Biochemist: What surface of the target, an ester cyclase, does this minibinder cover?

Structural biologist: A mostly helical patch and its neighbouring loops, mixing exposed hydrophobic side chains with polar and charged ones. All the structures and outcomes here come from computation, with nothing measured at the bench.

Biochemist: The target sequence is: MTSQPESASEVRTPQKVVEEYFSRLHRREEAAFDLVAEDFINHAATPQGRTGMRQISLVLDHDLGSPEIRIHHVVAAGDLVSVHLDLVGTHTASTSPLLSAVPPTGKPLVWTFMHLFRVSNGMIAEHWACRDDLGLLVQLGAFQTPSP

The starting binder is: DFFFFFFFFFDDYDEEDIEELERAFLIYQLRKLLKELMEYMVDEKDPEMYEKLKKVAENLDDMDLQELMDVMVEILLLFRKIREKKKKKKKRR

The two are predicted to dock like this:
Amino acid sequence: MTSQPESASEVRTPQKVVEEYFSRLHRREEAAFDLVAEDFINHAATPQGRTGMRQISLVLDHDLGSPEIRIHHVVAAGDLVSVHLDLVGTHTASTSPLLSAVPPTGKPLVWTFMHLFRVSNGMIAEHWACRDDLGLLVQLGAFQTPSP
Amino acid sequence: DFFFFFFFFFDDYDEEDIEELERAFLIYQLRKLLKELMEYMVDEKDPEMYEKLKKVAENLDDMDLQELMDVMVEILLLFRKIREKKKKKKKRR
């Protein structure tokens, strides 16, 4: 959901910062990362900072064939913003750590995320996530349980 | 279960060791991506870009973590452009 353009003098709420970030990210705009603090701390992945966030986003875009970002819920409290979303795409490459050992399958996929962001000074400053990685691997036929 | 031991590995490594693992992972992935991209440039008959990509691939071992991250971003943006170009060709039919 895209908000109306605002003047530089208006301050976005934490929820609006995160919503604008995903709006710009969905449009593949580099300006999405202007909303991420240079010293951004990611608790959900190894690469840190704004550069790390940019790299993660591009890896996911590549692996999932320019996926649709489908936001289901956004809940904000103070400086924290929780986002429930799906990435809907196709398994076209396997660059990310999770997929690195799984050859590209070409299968359609839905990868569910629960993100938590902390917003500080109008920018995304911290991030946590839970990802349905097991569900993704099952969809791709890459996870096999022992026989009953 | 191997997944359960995953958390213990991060607790046992210092910051320098984690950077070396991260660097090794990036080099590994960049070699794969560059090989794929170089093959694409053969198909598109672009020998100038092929040679640029080959030189990047040959220099990966000399790059620090930040340089490797920057190269990864540049390479992935190129893949995005290629993907967008393919989509436009399909829509014009």

The first round is Met69Gln, in the binder's fourth helix. What does the methionine touch?

Structural biologist: It rests against the target's Thr51. With the change, the modelled interaction gets weaker. Gln69 still meets Thr51, but the binder's Val73 loses contact with the target's Gln55. Here the amide finds no hydrogen-bond partner on the target, which may leave its burial uncompensated.

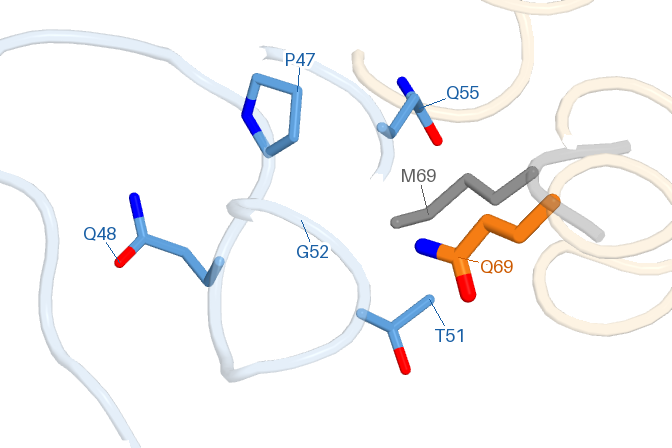
Met69Gln near the target's Thr51 and Gln55, with the old side chain gray, the new one orange and target residues blue. Each close-up shows one of several predicted models, with close polar atoms joined by dashes; the text counts only contacts that most of the models share.

Biochemist: What about Glu22His, Val73Trp and Leu77Tyr together?

Structural biologist: Glu22, in the second helix, lies against the target's Thr46. In the fourth, Val73 meets the target's Arg54, Gln55 and Leu58, and Leu77 also touches Leu58. The modelled interaction becomes much weaker, and the binder cannot be placed reliably. Two large aromatics may crowd Leu58, but no single change can be blamed.

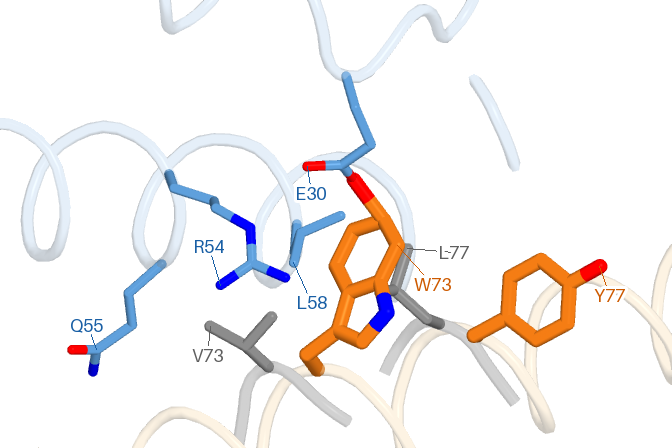
Val73Trp and Leu77Tyr with the target's Arg54, Gln55 and Leu58.

Biochemist: And Leu77Tyr with Asp70Ala and Arg83Gln?

Structural biologist: Asp70 only grazes the target's Thr51. Arg83, further along the fourth helix, forms a salt bridge with the target's Asp61, hydrogen-bonds to Ser66 and touches Gly65. Again the modelled interaction weakens sharply, with no trustworthy pose. Glutamine cannot supply arginine's charge, and Tyr77 is common to both collapses, so either could contribute.

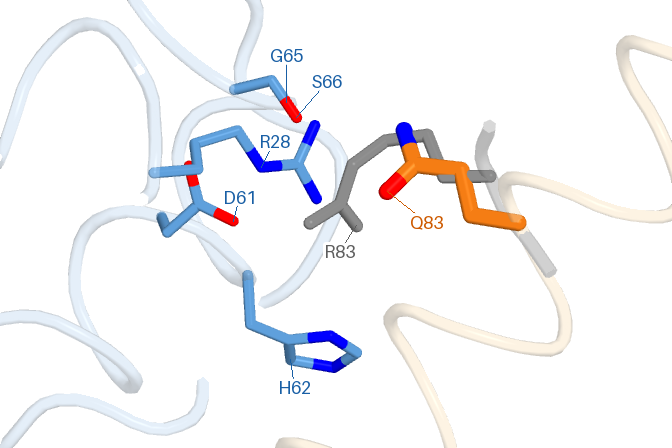
Arg83Gln near the target's Asp61, Gly65 and Ser66.

Biochemist: What does Phe79Ala do?

Structural biologist: Phe79, in the fourth helix, leans on the target's His62. Removing the ring gives a weaker modelled interaction. Ala79 hardly reaches the histidine. The binder gains hydrogen bonds from Lys32 to the target's Ser94 backbone and from Glu36 to His62, and its Leu33 meets Thr95, but these apparently cannot replace the ring's broad contact.

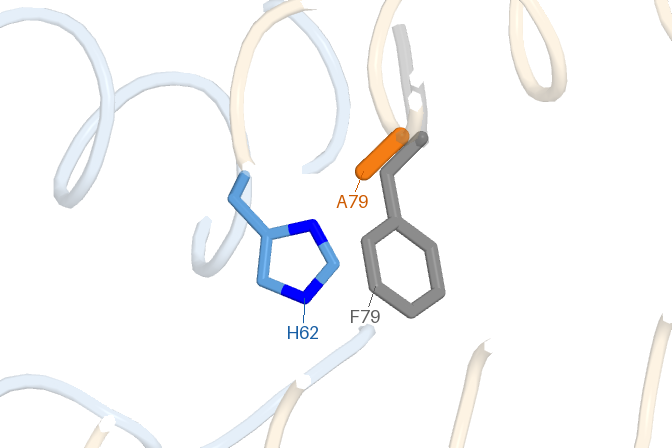
Phe79Ala beside the target's His62.

Biochemist: How do Asp70Gln, Met72Thr and Leu76Trp fare?

Structural biologist: Asp70 is peripheral, Met72 lies on the target's Gln55, and Leu76 nestles among its Leu58, Val59 and His62. The modelled interaction is far weaker, and the binding position becomes uncertain. Tryptophan may be too big for that central spot, and threonine is shorter than methionine and less suited to a helix, though their effects cannot be separated.

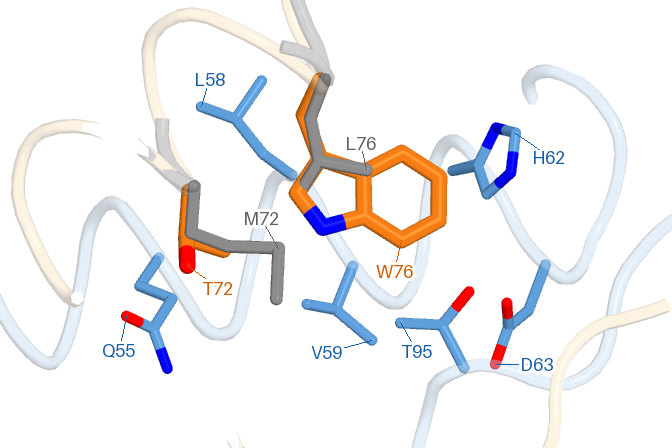
Leu76Trp and Met72Thr, laid onto the earlier design's pose, near the target's Gln55, Leu58, Val59 and His62.

Biochemist: What happens with Arg80Lys and Lys87Pro?

Structural biologist: Arg80 pairs with the target's Asp61 while lying against Arg28, despite their like charges. Lys87, later in the same helix, skims the target's Gly65 and Ser66. This pair weakens the modelled interaction. Lys80 loses the salt bridge and scarcely meets Arg28, Pro87 has no lasting contact, and the binder's Arg83 moves its hydrogen bond from Ser66 to His62. Arginine's longer reach may matter, but proline could also distort the helix.

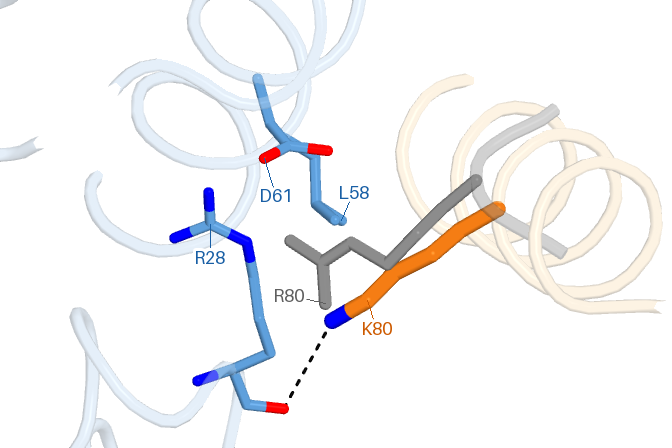
Arg80Lys with the target's Arg28, Leu58 and Asp61.

Biochemist: And Leu26Met, in the second helix?

Structural biologist: Leu26 just brushes the target's Gln55. The modelled interaction is essentially unchanged. The longer methionine does settle against Gln55, but that contact with a polar side chain seems to add little, so leucine stays.

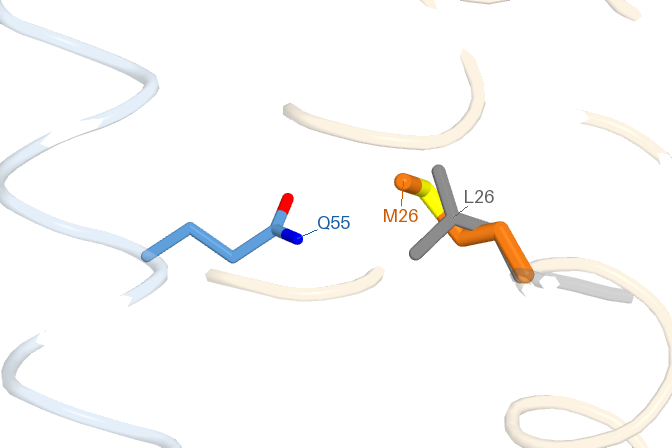
Leu26Met beside the target's Gln55.

Biochemist: Suppose Met69Gln and Phe79Ala are combined?

Structural biologist: That replaces the residues resting on the target's Thr51 and His62, and the modelled interaction comes out weaker. Gln69 only grazes Thr51 and Gln55, Ala79 barely reaches His62, and the binder's Glu22 leaves Thr46. Its Leu33 gains the target's Thr95 and its Arg83 bonds to His62, but thinner packing probably outweighs that. The starting sequence remains the best design so far.

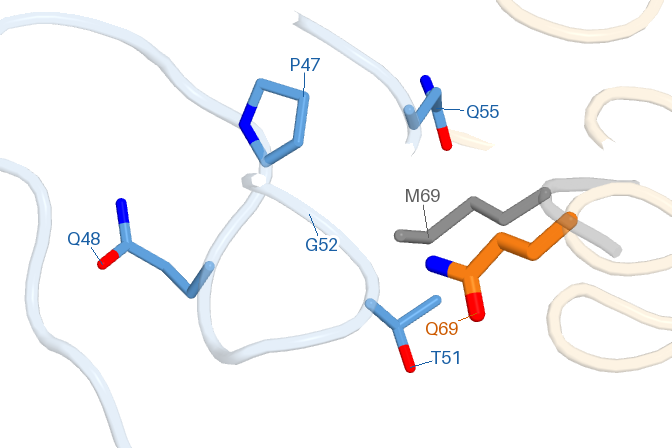
Met69Gln near the target's Pro47, Thr51 and Gln55.

Biochemist: What about Phe6Tyr with Phe25Tyr?

Structural biologist: Phe6, in the first helix, has no consistent target contact. Phe25, in the second, sits on the target's Pro97 and Ser100. The modelled interaction gets stronger, and both changes are kept. Tyr25 gives up Ser100 but stays on Pro97 and hydrogen-bonds to the Thr95 backbone. Tyrosine offers both a ring for the proline and a hydroxyl for the loop's exposed backbone. Tyr6 still makes no steady contact, so Tyr25 is the likelier cause, though it is not tested alone.

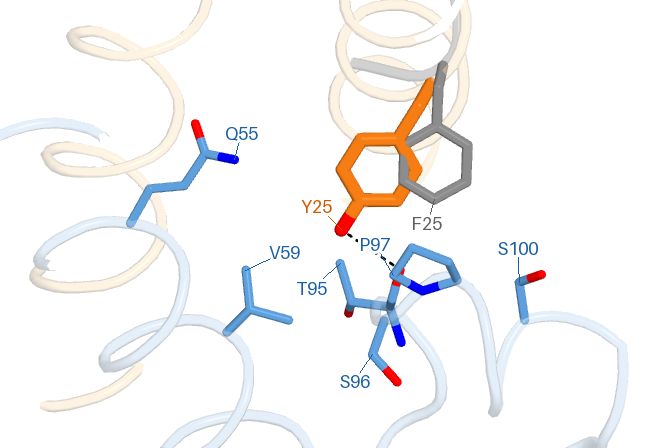
Phe25Tyr near the target's Thr95, Pro97 and Ser100.

Biochemist: On that design, what do Asp1Ser, Asp70Glu and Val73Ile do?

Structural biologist: Asp1, at the binder's tip, has no regular partner on the target. Asp70 grazes Thr51, and Val73 meets Arg54, Gln55 and Leu58. Together they strengthen the modelled interaction, giving a new best design so far. Ser1 remains unengaged, Glu70 lightly touches Thr51 and Arg54, and Ile73 keeps valine's three partners. Isoleucine's extra carbon may fill the space better, and glutamate brings negative charge near Arg54, but the credit belongs to the group.

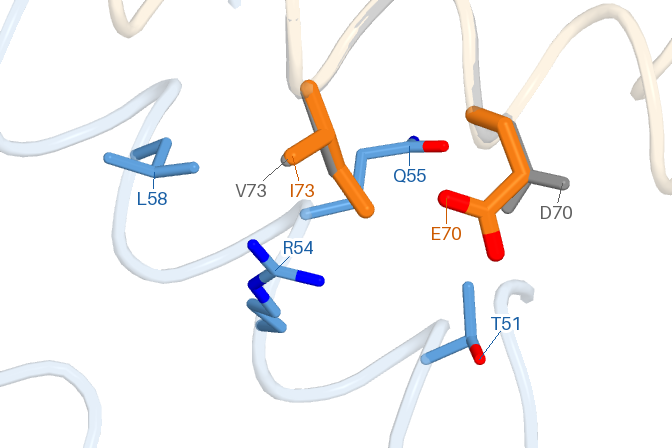
Val73Ile and Asp70Glu with the target's Thr51, Arg54, Gln55 and Leu58.

Biochemist: Then Phe3Trp, Ile18Leu and Glu70Gln?

Structural biologist: Phe3, in the first helix, makes no steady contact. Ile18, in the second, skims the target's Thr46, and Glu70 has those light touches on Thr51 and Arg54. The modelled interaction holds about level, so none is adopted. Trp3 reaches the target's Pro97, while Leu18 and Gln70 lose their faint contacts. Small gains and losses may cancel, or all may matter little.

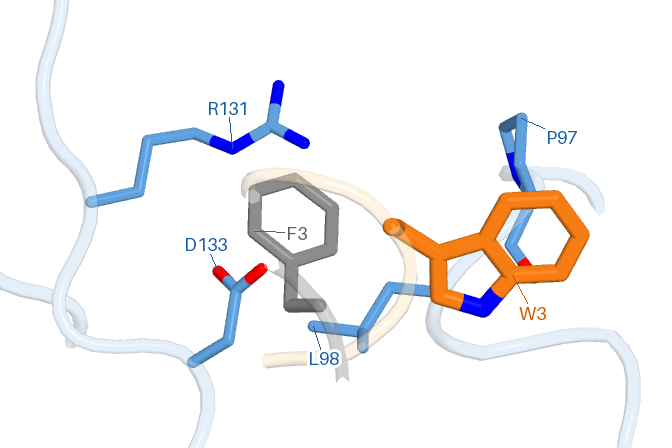
Phe3Trp near the target's Pro97 and Leu98.

Biochemist: And Phe7Tyr alone?

Structural biologist: Phe7 is another first-helix residue without a stable target contact. There is no appreciable change in the modelled interaction. Tyr7 finds no partner on the target either, which probably explains why the hydroxyl adds nothing. Phenylalanine stays.

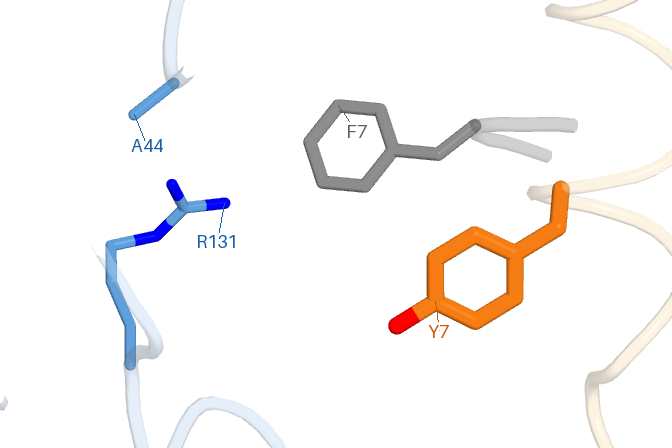
Phe7Tyr with the target's Ala44 and Arg131.

Biochemist: What does Met69Gln do in the best design so far?

Structural biologist: Met69 starts out against the target's Thr51, as before. This time the modelled interaction grows stronger, and the change is kept. Gln69 holds Thr51 and adds a hydrogen bond to the target's Gln55, although the binder's Met72 loses touch with that residue. Both earlier Gln69 variants lacked this bond. The changes adopted since, perhaps nearby Glu70 and Ile73, may position the amide better, so its value seems to depend on its surroundings.

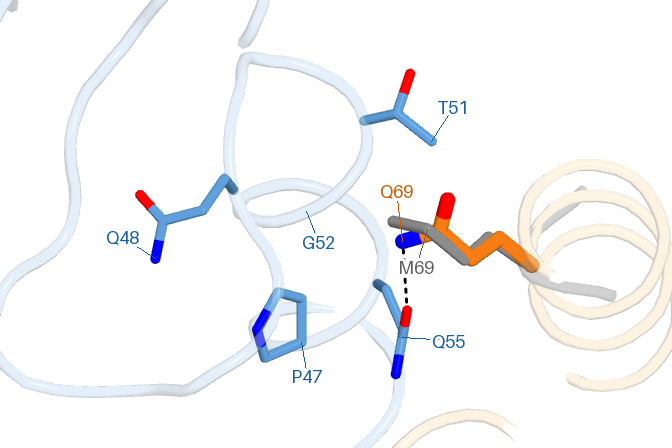
Met69Gln with the target's Thr51, Gly52 and Gln55.

Biochemist: From there, Ile18Asn and Ile73Trp?

Structural biologist: Ile18 grazes the target's Thr46, and Ile73 sits against Arg54, Gln55 and Leu58. A weaker modelled interaction results. Asn18 still only brushes Thr46. Trp73 keeps those three partners and adds Thr51, but the binder's Gln69 loses Thr51 and its Glu22 loses Thr46. The bulky ring plausibly displaces its neighbours, consistent with the earlier Trp73 variant, though neither isolates it.

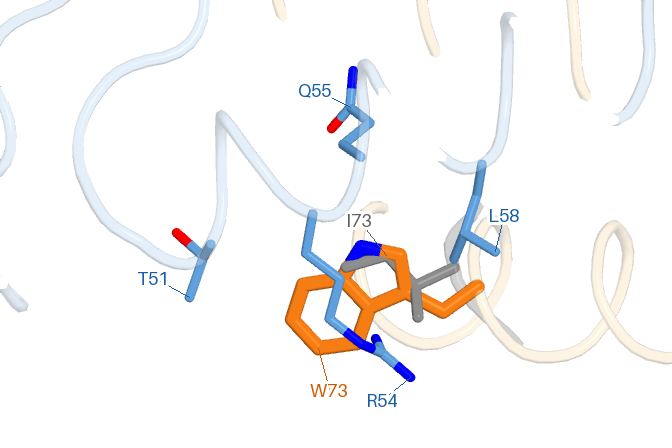
Ile73Trp among the target's Thr51, Arg54, Gln55 and Leu58.

Biochemist: And Leu76Ile?

Structural biologist: Leu76 contacts the target's Leu58, Val59 and His62. Although the size is the same, the modelled interaction weakens. Ile76 misses Val59. The binder's Met72 picks up Val59 and Thr95, but its Gln29 loses a hydrogen bond to the Thr95 backbone and its Leu33 leaves His62. Branching closer to the backbone probably fits this spot less well and shifts the second helix's contacts.

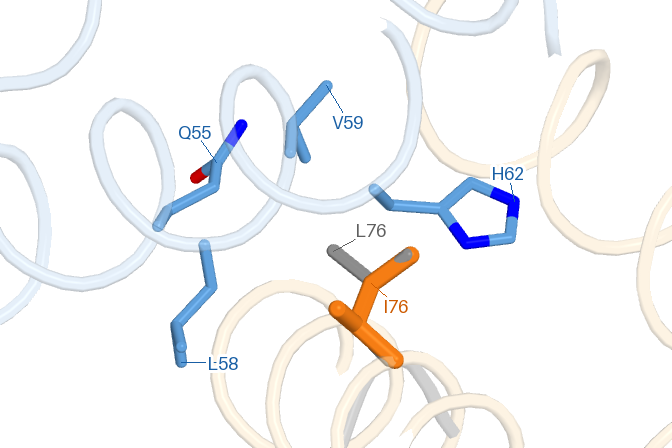
Leu76Ile near the target's Leu58, Val59 and His62.

Biochemist: Which design is best overall?

Structural biologist: The one carrying Asp1Ser, Phe6Tyr, Phe25Tyr, Met69Gln, Asp70Glu and Val73Ile. Its modelled interaction is much stronger than at the start, and its interface is confidently predicted. Its sequence is: SFFFFYFFFFDDYDEEDIEELERAYLIYQLRKLLKELMEYMVDEKDPEMYEKLKKVAENLDDMDLQELQEVMIEILLLFRKIREKKKKKKKRR

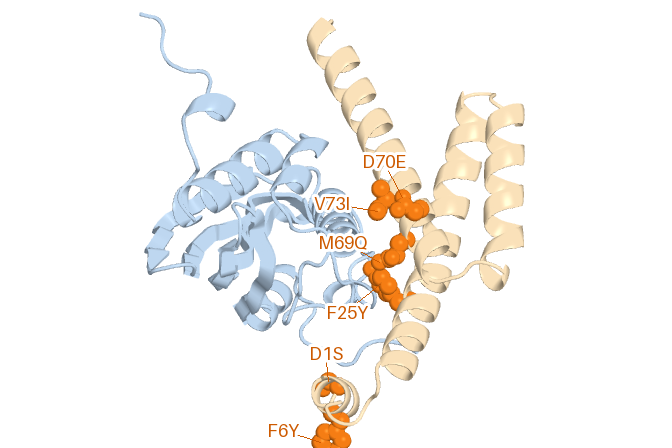
The final complex, with the target pale blue, the binder pale orange and side chains that differ from the start as orange spheres.

Biochemist: So what does this target want from a binder?

Structural biologist: The predictions favor medium-sized hydrophobic side chains on the fourth helix, with Ile73, Leu76 and Leu77 around the target's Leu58, and the Phe79 ring on His62. Beside them, Arg80 and Arg83 pair with the target's Asp61, and Gln69 helps when it can hydrogen-bond to Gln55.

On the second helix, they favor Tyr25 over the target's Pro97, with both Tyr25 and Gln29 bonding to the Thr95 backbone. The binder's Leu33 adds contact with His62, while its Glu22 lies on Thr46 and Pro47 and bonds to Gln55.

They argue against alanine at binder position 79 and isoleucine at 76. Less certainly, since these changes come in groups, they discourage large aromatics at 73, 76 or 77, replacing either arginine, and putting proline in the fourth helix.